Scientist: The target is NrdH-redoxin from Thermoplasmata, and the sequence may be only one domain of it.
Target: MLRTDEVLSAKPLGEDGFSTGSSKVVIYTSEGCPWCARTKQYLKSKGVSFKEINVSKNPAAIQDMIRVSGQTGTPVTVIKGQAVVGFDTARLDALLG
Starting antibody Fv, HC then LC, each numbered straight through: VH: QVQLVESGAEVKKPGSSVKVSCKASGGSSSFSNISWVRQAPGRGLEWMGRFDSNLGAANYAQNFPGRVTITADKSTSTVYMELRSLTSDDTAVYYCARLGDNLAFDVWGQGTMVTVSS VL: AIRMTQSPSTLSASVGDRVTITCRASQTIRNYLAWYQQKPGKAPKLLIYDASNLQSGVPSRFSGSGSGTEFTLTISSLQPDDFATYYCQQENYNSPSTFGQGTRLEIK

This is the structural model for those sequences.
């Protein structure tokens, strides 16, 4: 079923027939955000590389965060085009997995 | 290096309201995730609510139904707590406290004494 | 809301004693538990976070343990400065925080 895994679709396969190119993770954070800190710690504990966008230091990124998450709070973790709002390890694991 | 400074003590009549301020300063930390915690004389700590700038929302304890409003002014790094319909049971010290990255209140204001008496 | 219940409510002890204070949560809070010390007329002071991590500047005679629903604060050799009231507190994402009712540690 191609539509349920569109984030992973169309990626080039390696020589072993699998692709992990959809492992890119972005986390939107803000200054003084303890749940942002906890979410980053969780991702690190799972061996996940991520790009951090601190919206307090880069206000232009706030519109991108709202577009992907539908709201203005942090953290927002984007995995395979899907936004996880807040500290939600069940959803993070489901999308990483 | 982060400091929380609260507004001064208040004496109020029953039925009135009080609004306490908490100004954050110092360091790179913001005023986000400020909770209000009160303590009646000789009693324990009672969490009242928090402003969670990460969600753009406030969250309130059940034992203050409809009586507490927590707001923030980003331009002044100040969080406000308003408690309405005061009774003598609301006589207490009101603290603001910041939730740190360690998910604990690592910075506290000095406390604001609110006395409710007729 | 998650209820936090401390025991005992009051504890009498002497300098040098080992004391243990317990905190029980009405549902699992994993290790998201903090311990605070409060002296009269002062704001609470953070001692322990994440159930067992010692806050910077807190003497090593303080320790915390537990996970899930049961937690302890231990003072290995009580000092005069340790007579105070102790509170546990839980924090959870986008939900109410709660404190235990407190334990007053008094000089015997």
């Amino acid at each position: 079923m191609l539509r349920t895994d569109e984030v992973l679709s169309a990626k080039p396969l390696g020589e072993d027939g699998f692709s992990t190119g959809s492992s890119k993770v972005v986390i939107y954070t803000s200054e003084g955000c303890p749940w942002c800190a906890r979410t980053k710690q969780y991702l690190k504990s799972k061996g996940v590389s991520f790009k951090e966008i601190n919206v307090s230091k880069n206000p232009a990124a706030i519109q991108d965060m709202i577009r992907v998450s539908g709201q203005t709070g942090t953290p927002v973790t984007v995995i395979k085009g899907q936004a996880v709002v807040g500290f939600d390890t069940a959803r993070l694991d489901a999308l990483l997995g | 290096q982060v400091q929380l400074v609260e507004s001064g003590a208040e004496v109020k009549k029953p039925g009135s309201s009080v609004k306490v301020s908490c100004k954050a300063s110092g360091g790179s930390s913001s005023f986000s995730n400020i909770s209000w915690v009160r303590q009646a004389p000789g009693r324990g700590l009672e969490w009242m609510g928090r402003f969670d700038s990460n969600l753009g929302a406030a969250n309130y304890a059940q034992n203050f139904p409809g009586r507490v409003t927590i707001t923030a002014d980003k331009s002044t790094s100040t969080v406000y707590m308003e408690l309405r319909s005061l009774t003598s049971d609301d006589t207490a010290v009101y603290y603001c406290a910041r939730l740190g990255d360690n998910l604990a209140f690592d910075v506290w204001g000095q406390g604001t004494m609110v006395t409710v008496s007729s | 809301a998650i209820r936090m219940t401390q025991s005992p409510s009051t504890l009498s002890a002497s300098v040098g004693d080992r004391v243990t204070i317990t905190c029980r949560a009405s549902q699992t809070i994993r290790n998201y538990l903090a311990w605070y010390q409060q002296k009269p007329g002062k704001a609470p002071k953070l001692l322990i976070y994440d159930a067992s991590n010692l806050q910077s500047g807190v003497p090593s005679r303080f320790s915390g343990s537990g996970s899930g629903t049961e937690f302890t604060l231990t003072i290995s050799s009580l000092q005069p400065d340790d007579f105070a009231t102790y509170y546990c507190q839980q924090e959870n994402y986008n939900s109410p925080s709660t404190f235990g009712q407190g334990t007053r540690l008094e000089i015997k």
Every structure and binding effect we discuss is a calculation, and none has been tested at the bench. The first candidate carries LC E91L. How does it compare with the baseline, the starting design?

Colleague: Its predicted affinity falls sharply, so the baseline stays. LC Glu91, in CDR-L3, makes only slight contact with target Trp35, and with Leu91 the model settles on no reliable placement. So small a contact can't account for so large a drop. The substitution does remove a negative charge, which may matter, but that is an inference.

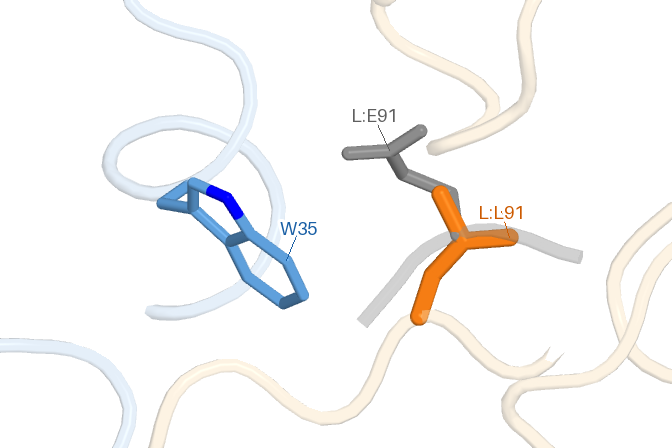
LC E91L near target Trp35, with the old side chain in gray, the new one in orange and the target in blue. These views use one predicted model apiece and draw its polar contacts as dashes; the text follows the consensus of the predictions, so the two can differ.

Scientist: Next is HC L103Y, in CDR-H3.

Colleague: The modelled interaction gets much weaker, and the baseline is kept. HC Leu103 lies against target Pro34, Trp35 and Arg38. With Tyr103, no dependable pose emerges, so those contacts can't be counted on. Tyrosine is larger than leucine and carries a polar hydroxyl, and either feature may suit this greasy spot poorly.

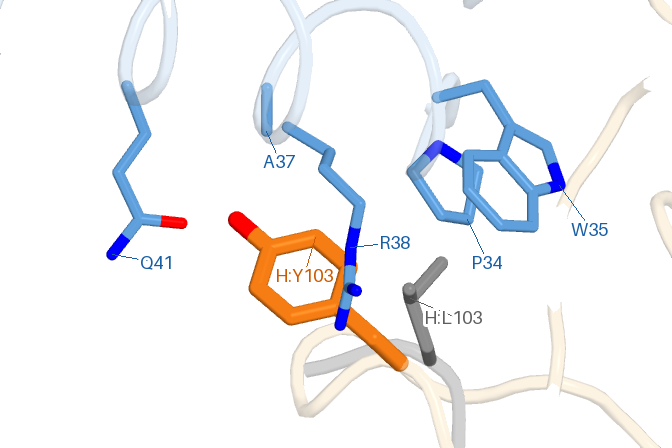
HC L103Y, shown with target Pro34, Trp35, Ala37, Arg38 and Gln41.

Scientist: What about a triple candidate, HC N33F + HC N54P + HC G100E?

Colleague: Computed binding is essentially unchanged, so the baseline stands. In CDR-H1, the Asn33 side chain hydrogen-bonds to the backbone of target Gly32 and touches Pro34; Phe33 instead rests on Gly32, Cys33 and Pro34. In CDR-H2, Asn54 hydrogen-bonds to target Ser30 and touches Cys33, while Pro54 keeps only contact with Ser30. Position 100, in CDR-H3, grazes Pro34 either way. LC Tyr93 also picks up target Val85. Gains and losses may offset each other, but the three can't be separated.

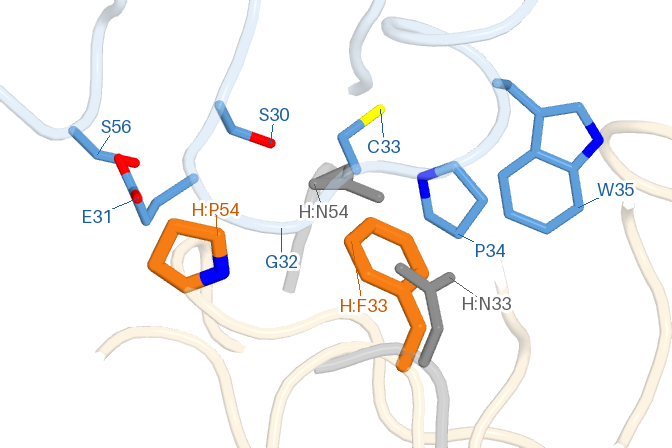
HC N33F and HC N54P, with the old binder laid onto the new pose, near target Ser30, Gly32, Cys33 and Pro34.

Scientist: And HC G100I alone?

Colleague: This one is expected to be a much weaker binder, and it is not carried forward. Gly100 only brushes target Pro34, and Ile100 gives no trustworthy pose. Since Glu100 was tolerated within the triple, size alone is a poor explanation. Isoleucine's branched, greasy side chain may be what this loop position resists, though the contacts don't settle it.

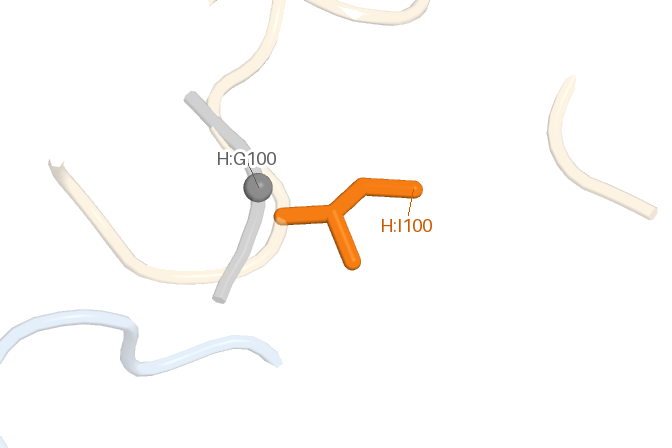
HC G100I, with the variant laid onto the earlier design's pose and no target residue close enough to be drawn.

Scientist: The next candidate combines HC D101E + LC N92S + LC Y93V.

Colleague: Predicted affinity decreases, and the baseline remains. HC Asp101, in CDR-H3, sits against target Ala37. In CDR-L3, Asn92 lightly meets Trp35, while Tyr93 covers Trp35 and Gly86. The model gives no firm placement for any of the replacements. Valine lacks tyrosine's aromatic ring, so lost contact with Trp35 is a possible cause, but the blame can't be divided among three substitutions.

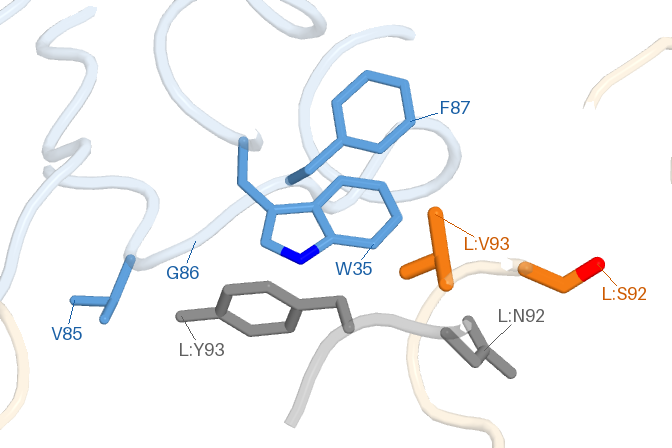
LC N92S and LC Y93V, shown with target Trp35, Val85, Gly86 and Phe87.

Scientist: Another triple: HC L99F + HC L103R + LC Y32L.

Colleague: Computed binding goes down by a wide margin, leaving the baseline in place. HC Leu99 rests on target Pro34, HC Leu103 on Pro34, Trp35 and Arg38, and LC Tyr32, in CDR-L1, on Phe87. None of these contacts can be relied on in the candidate, whose pose is uncertain. Arg103 would bring a positive charge towards target Arg38, a plausible source of repulsion, but the other two substitutions may contribute as well.

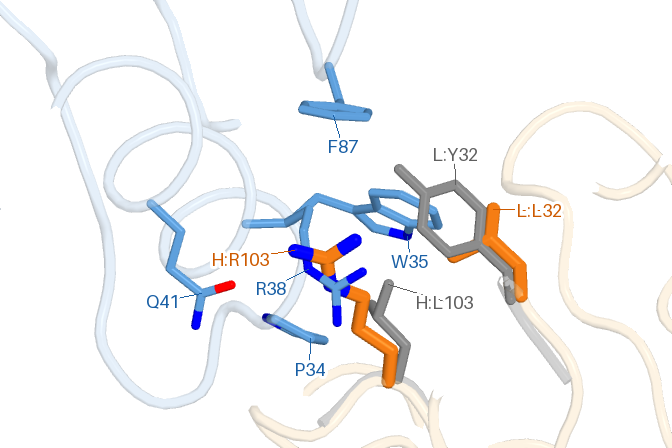
HC L103R and LC Y32L, with the variant laid onto the earlier design's pose, near target Pro34, Trp35, Arg38 and Phe87.

Scientist: Now LC D50Y, in CDR-L2.

Colleague: The modelled interaction gets far weaker, so the baseline is unchanged. LC Asp50 forms a salt bridge with target Arg38. Tyrosine has no negative charge to replace it, and the model finds no convincing pose. Losing that charge pairing is the likeliest reason.

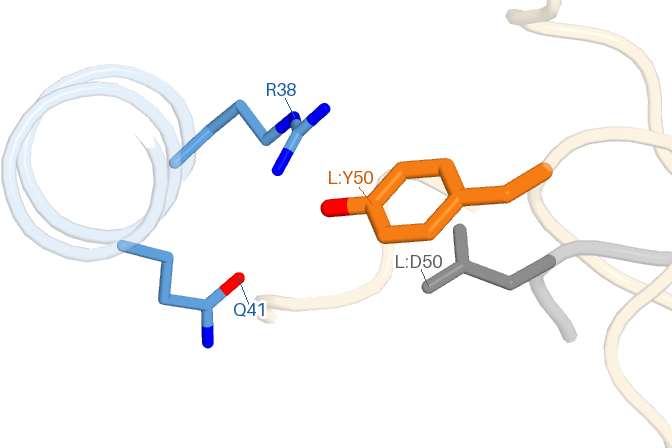
LC D50Y, shown with target Arg38 and Gln41.

Scientist: HC S32T is a smaller change, in CDR-H1.

Colleague: Predicted affinity barely moves, and the substitution is not adopted. Ser32 lightly touches target Glu31 and Gly32. Thr32 keeps the hydroxyl, adds a methyl group, and now hydrogen-bonds through its side chain to the backbone of Gly32. That extra bond brings no predicted benefit, perhaps because it adds little at a marginal position.

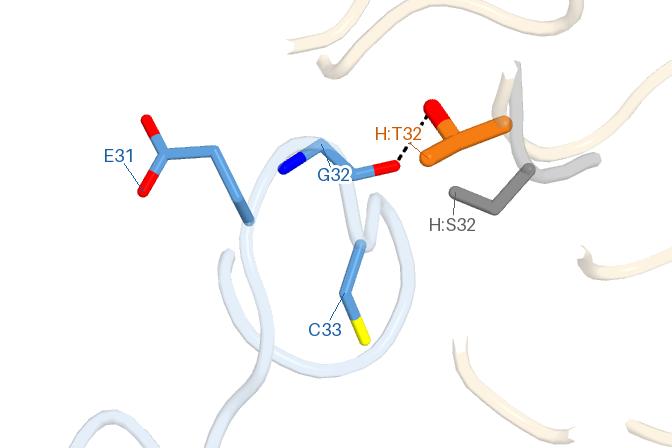
HC S32T, shown with target Glu31, Gly32 and Cys33.

Scientist: Back to HC position 103, this time with L103I.

Colleague: It comes out level with the baseline, which is kept. Ile103 holds the same three target neighbours as Leu103: Pro34, Trp35 and Arg38. The two side chains are equally greasy and nearly the same size, so a similar result makes sense.

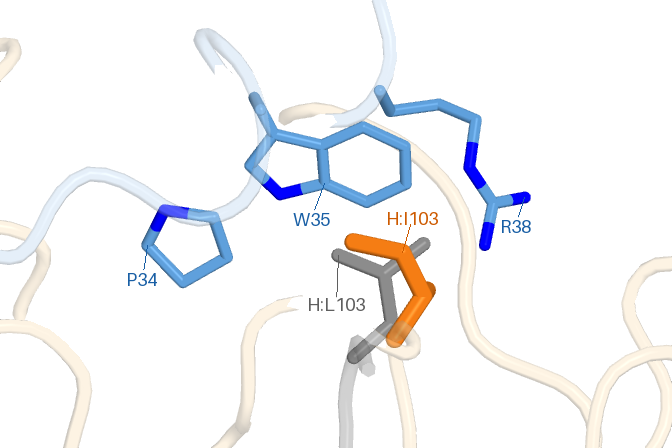
HC L103I, shown with target Pro34, Trp35 and Arg38.

Scientist: And L103Q at the same HC position?

Colleague: That is predicted to bind much more weakly, so the baseline carries on. Leu103's contacts with target Pro34, Trp35 and Arg38 are no longer dependable, because no clear pose appears with Gln103. Glutamine is close to leucine in size but polar, which suggests the site wants a greasy side chain.

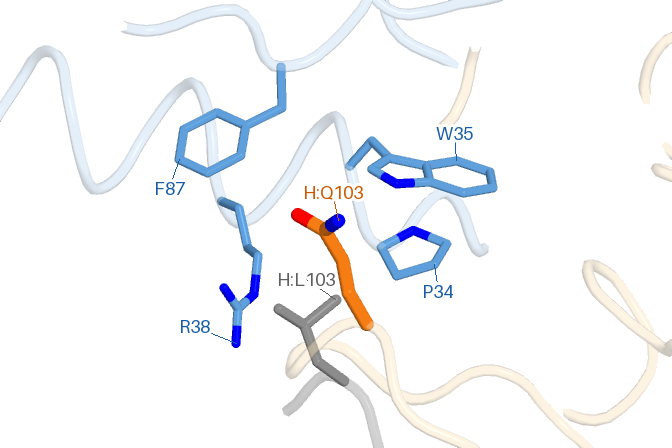
HC L103Q, shown with target Pro34, Trp35, Arg38 and Phe87.

Scientist: What does HC L55M do, in CDR-H2?

Colleague: Computed binding goes up, and Met55 joins the baseline. The local contacts hardly explain it: both Leu55 and Met55 only skim target Gly73 and Thr74. Elsewhere, LC Tyr93 gains contact with target Phe87, which may help, though how the substitution leads to that is unclear.

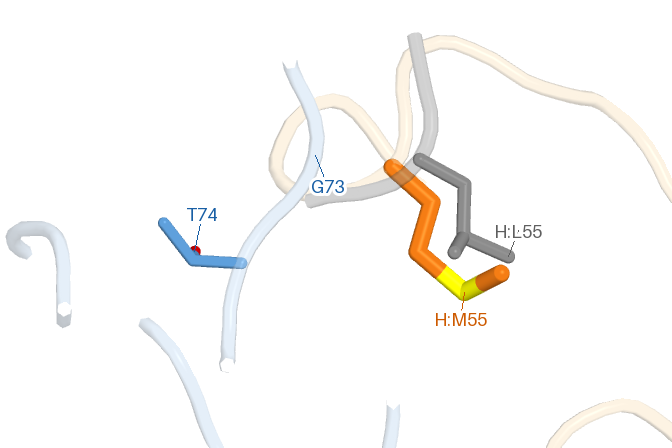
HC L55M, shown with target Gly73 and Thr74.

Scientist: On that new baseline, consider HC N54F, next door in CDR-H2.

Colleague: It is expected to be a weaker binder, so Asn54 stays. In the baseline, Asn54 hydrogen-bonds to target Ser30, touches Cys33, and pairs backbone to backbone with Thr74. Phe54 lies on Ser30 and Val55 instead, without the hydrogen bonds or the Cys33 contact. The aromatic surface apparently doesn't repay the lost polar contacts here.

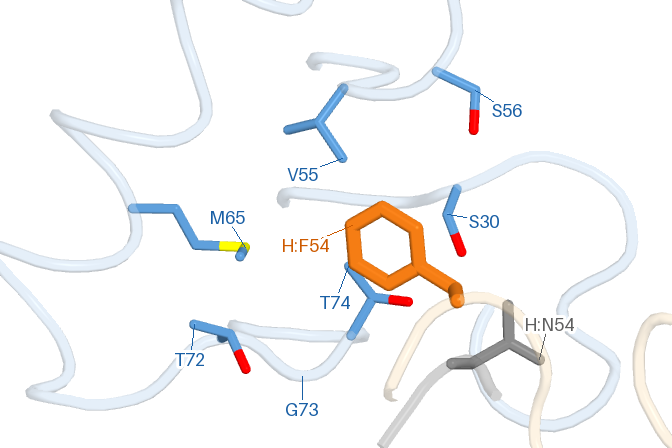
HC N54F, shown with target Ser30, Val55, Gly73 and Thr74, among others.

Scientist: Then LC E91A, at the CDR-L3 position we began with.

Colleague: Predicted affinity drops heavily, and Glu91 is retained. Ala91 still makes the same faint contact with target Trp35, so that contact doesn't explain the loss. Leucine and alanine differ in size, but both lack glutamate's negative charge. That charge may therefore be what counts, by a route the contacts don't show.

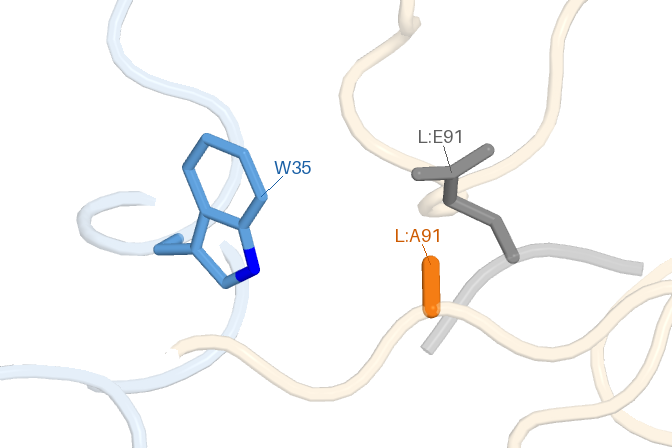
LC E91A, shown with target Trp35.

Scientist: HC N33I returns to CDR-H1.

Colleague: The modelled interaction gets stronger, and Ile33 enters the baseline beside Met55. By this stage Asn33 has no steady contact with the target; its earlier hydrogen bond to Gly32 is absent from the baseline pose. Ile33 settles against target Pro34. A greasy side chain meeting a greasy proline is a reasonable explanation.

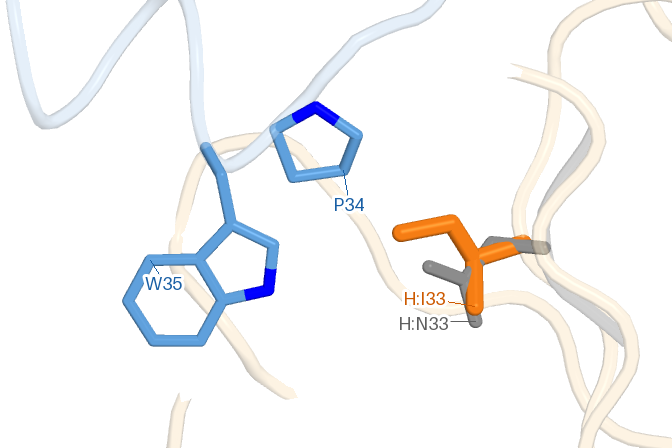
HC N33I, shown with target Pro34 and Trp35.

Scientist: With Ile33 and Met55 both present, what happens with HC N54F?

Colleague: This time predicted affinity rises, and Phe54 is carried forward. Asn54 was hydrogen-bonding to target Ser30 and to the backbone of Gly32, and touching Cys33. Phe54 gives up those side-chain bonds but spreads over Ser30, Gly32, Cys33 and Pro34. It also keeps the backbone pairing with Thr74, which was missing when the same substitution was tried without Ile33. HC Leu103 loses its contact with Pro34. The broader apolar contact probably outweighs the lost polarity, and the result appears to depend on the surrounding residues.

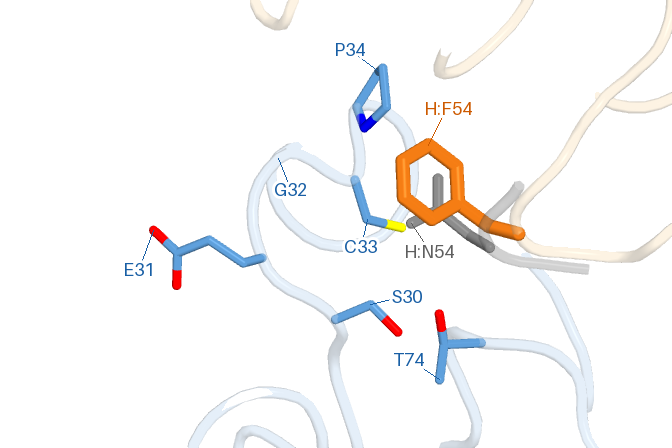
HC N54F in the Ile33 and Met55 background, shown with target Ser30, Gly32, Cys33, Pro34 and Thr74.

Scientist: The next candidate has HC A57T + HC A58T + LC N53S.

Colleague: Computed binding increases, so all three substitutions join the baseline. The contacts offer no reason. HC positions 57 and 58, in CDR-H2, and LC position 53, in CDR-L2, have no steady contact with the target before or after. Any effect must be indirect, and it can't be assigned to one of them.

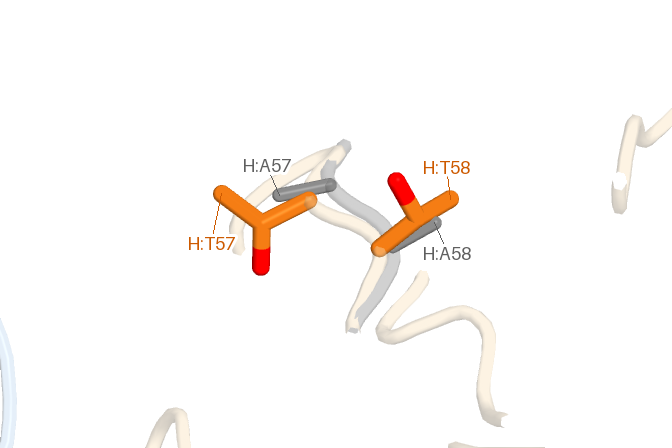
HC A57T and HC A58T, with no target residue close enough to be drawn.

Scientist: And LC D50N, which keeps a polar side chain in CDR-L2?

Colleague: It is predicted to bind less well, so Asp50 stays. Asn50 still hydrogen-bonds to target Arg38, but the salt bridge is gone. HC Leu103 regains Pro34, which doesn't make up the difference. Asparagine is nearly the same size as aspartate but neutral, so the charge itself seems to matter.

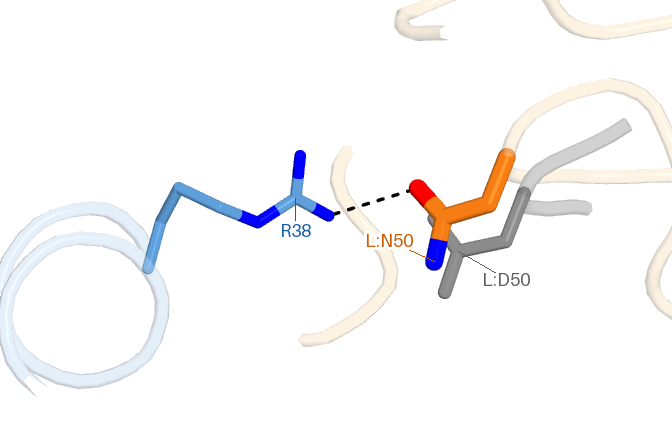
LC D50N, shown with target Arg38.

Scientist: How about HC D101E by itself, in CDR-H3?

Colleague: There is no real change in predicted affinity, and Asp101 is kept. The residue's backbone hydrogen bond to target Arg38 survives in both versions. Glu101 also reaches Gly32, but that adds no computed benefit. The side chains share the same charge, and the backbone bond doesn't rely on either one.

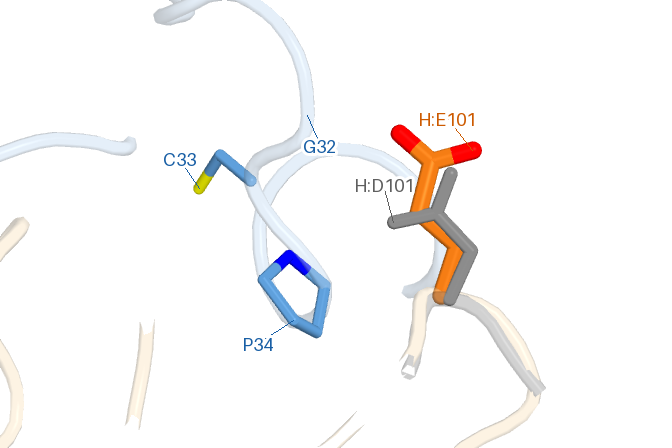
HC D101E, shown with target Gly32, Cys33 and Pro34.

Scientist: So which design finishes as the overall best?

Colleague: It is the baseline with HC N33I + HC N54F + HC L55M + HC A57T + HC A58T + LC N53S, and it is expected to be a far stronger binder than the starting design.
Final design, HC then LC: VH: QVQLVESGAEVKKPGSSVKVSCKASGGSSSFSIISWVRQAPGRGLEWMGRFDSFMGTTNYAQNFPGRVTITADKSTSTVYMELRSLTSDDTAVYYCARLGDNLAFDVWGQGTMVTVSS VL: AIRMTQSPSTLSASVGDRVTITCRASQTIRNYLAWYQQKPGKAPKLLIYDASSLQSGVPSRFSGSGSGTEFTLTISSLQPDDFATYYCQQENYNSPSTFGQGTRLEIK

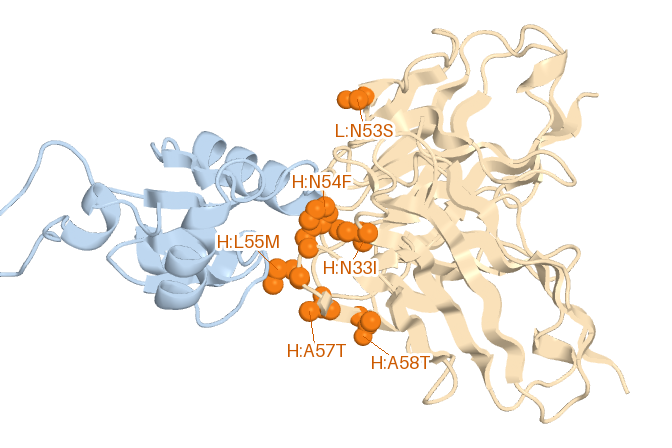
The whole final complex, with the target in pale blue, the binder in pale orange, and the side chains that differ from the start as orange spheres.

Scientist: What does this target want from a binder?

Colleague: The predictions favor greasy HC side chains over target Ser30 to Arg38. Ile33 covers Pro34, and Phe54 spans Ser30 to Pro34, though Phe54 helped only once Ile33 was present. HC position 103 wants leucine or isoleucine against Trp35 and Arg38; tyrosine and glutamine did badly there, as did arginine within a triple.

On the LC side, position 50 needs a negative charge for target Arg38, since neutral asparagine and tyrosine both lost out. Keep Glu91 too, although its role is unexplained. Tyr32 and Tyr93 offer aromatic surface to Trp35 and Phe87, but they were replaced only in combinations, so their value is less certain.

Met55 is favored at the edge by Gly73 and Thr74. Avoid isoleucine at HC position 100, and treat HC Thr57, HC Thr58 and LC Ser53 as a helpful set whose individual effects remain unknown.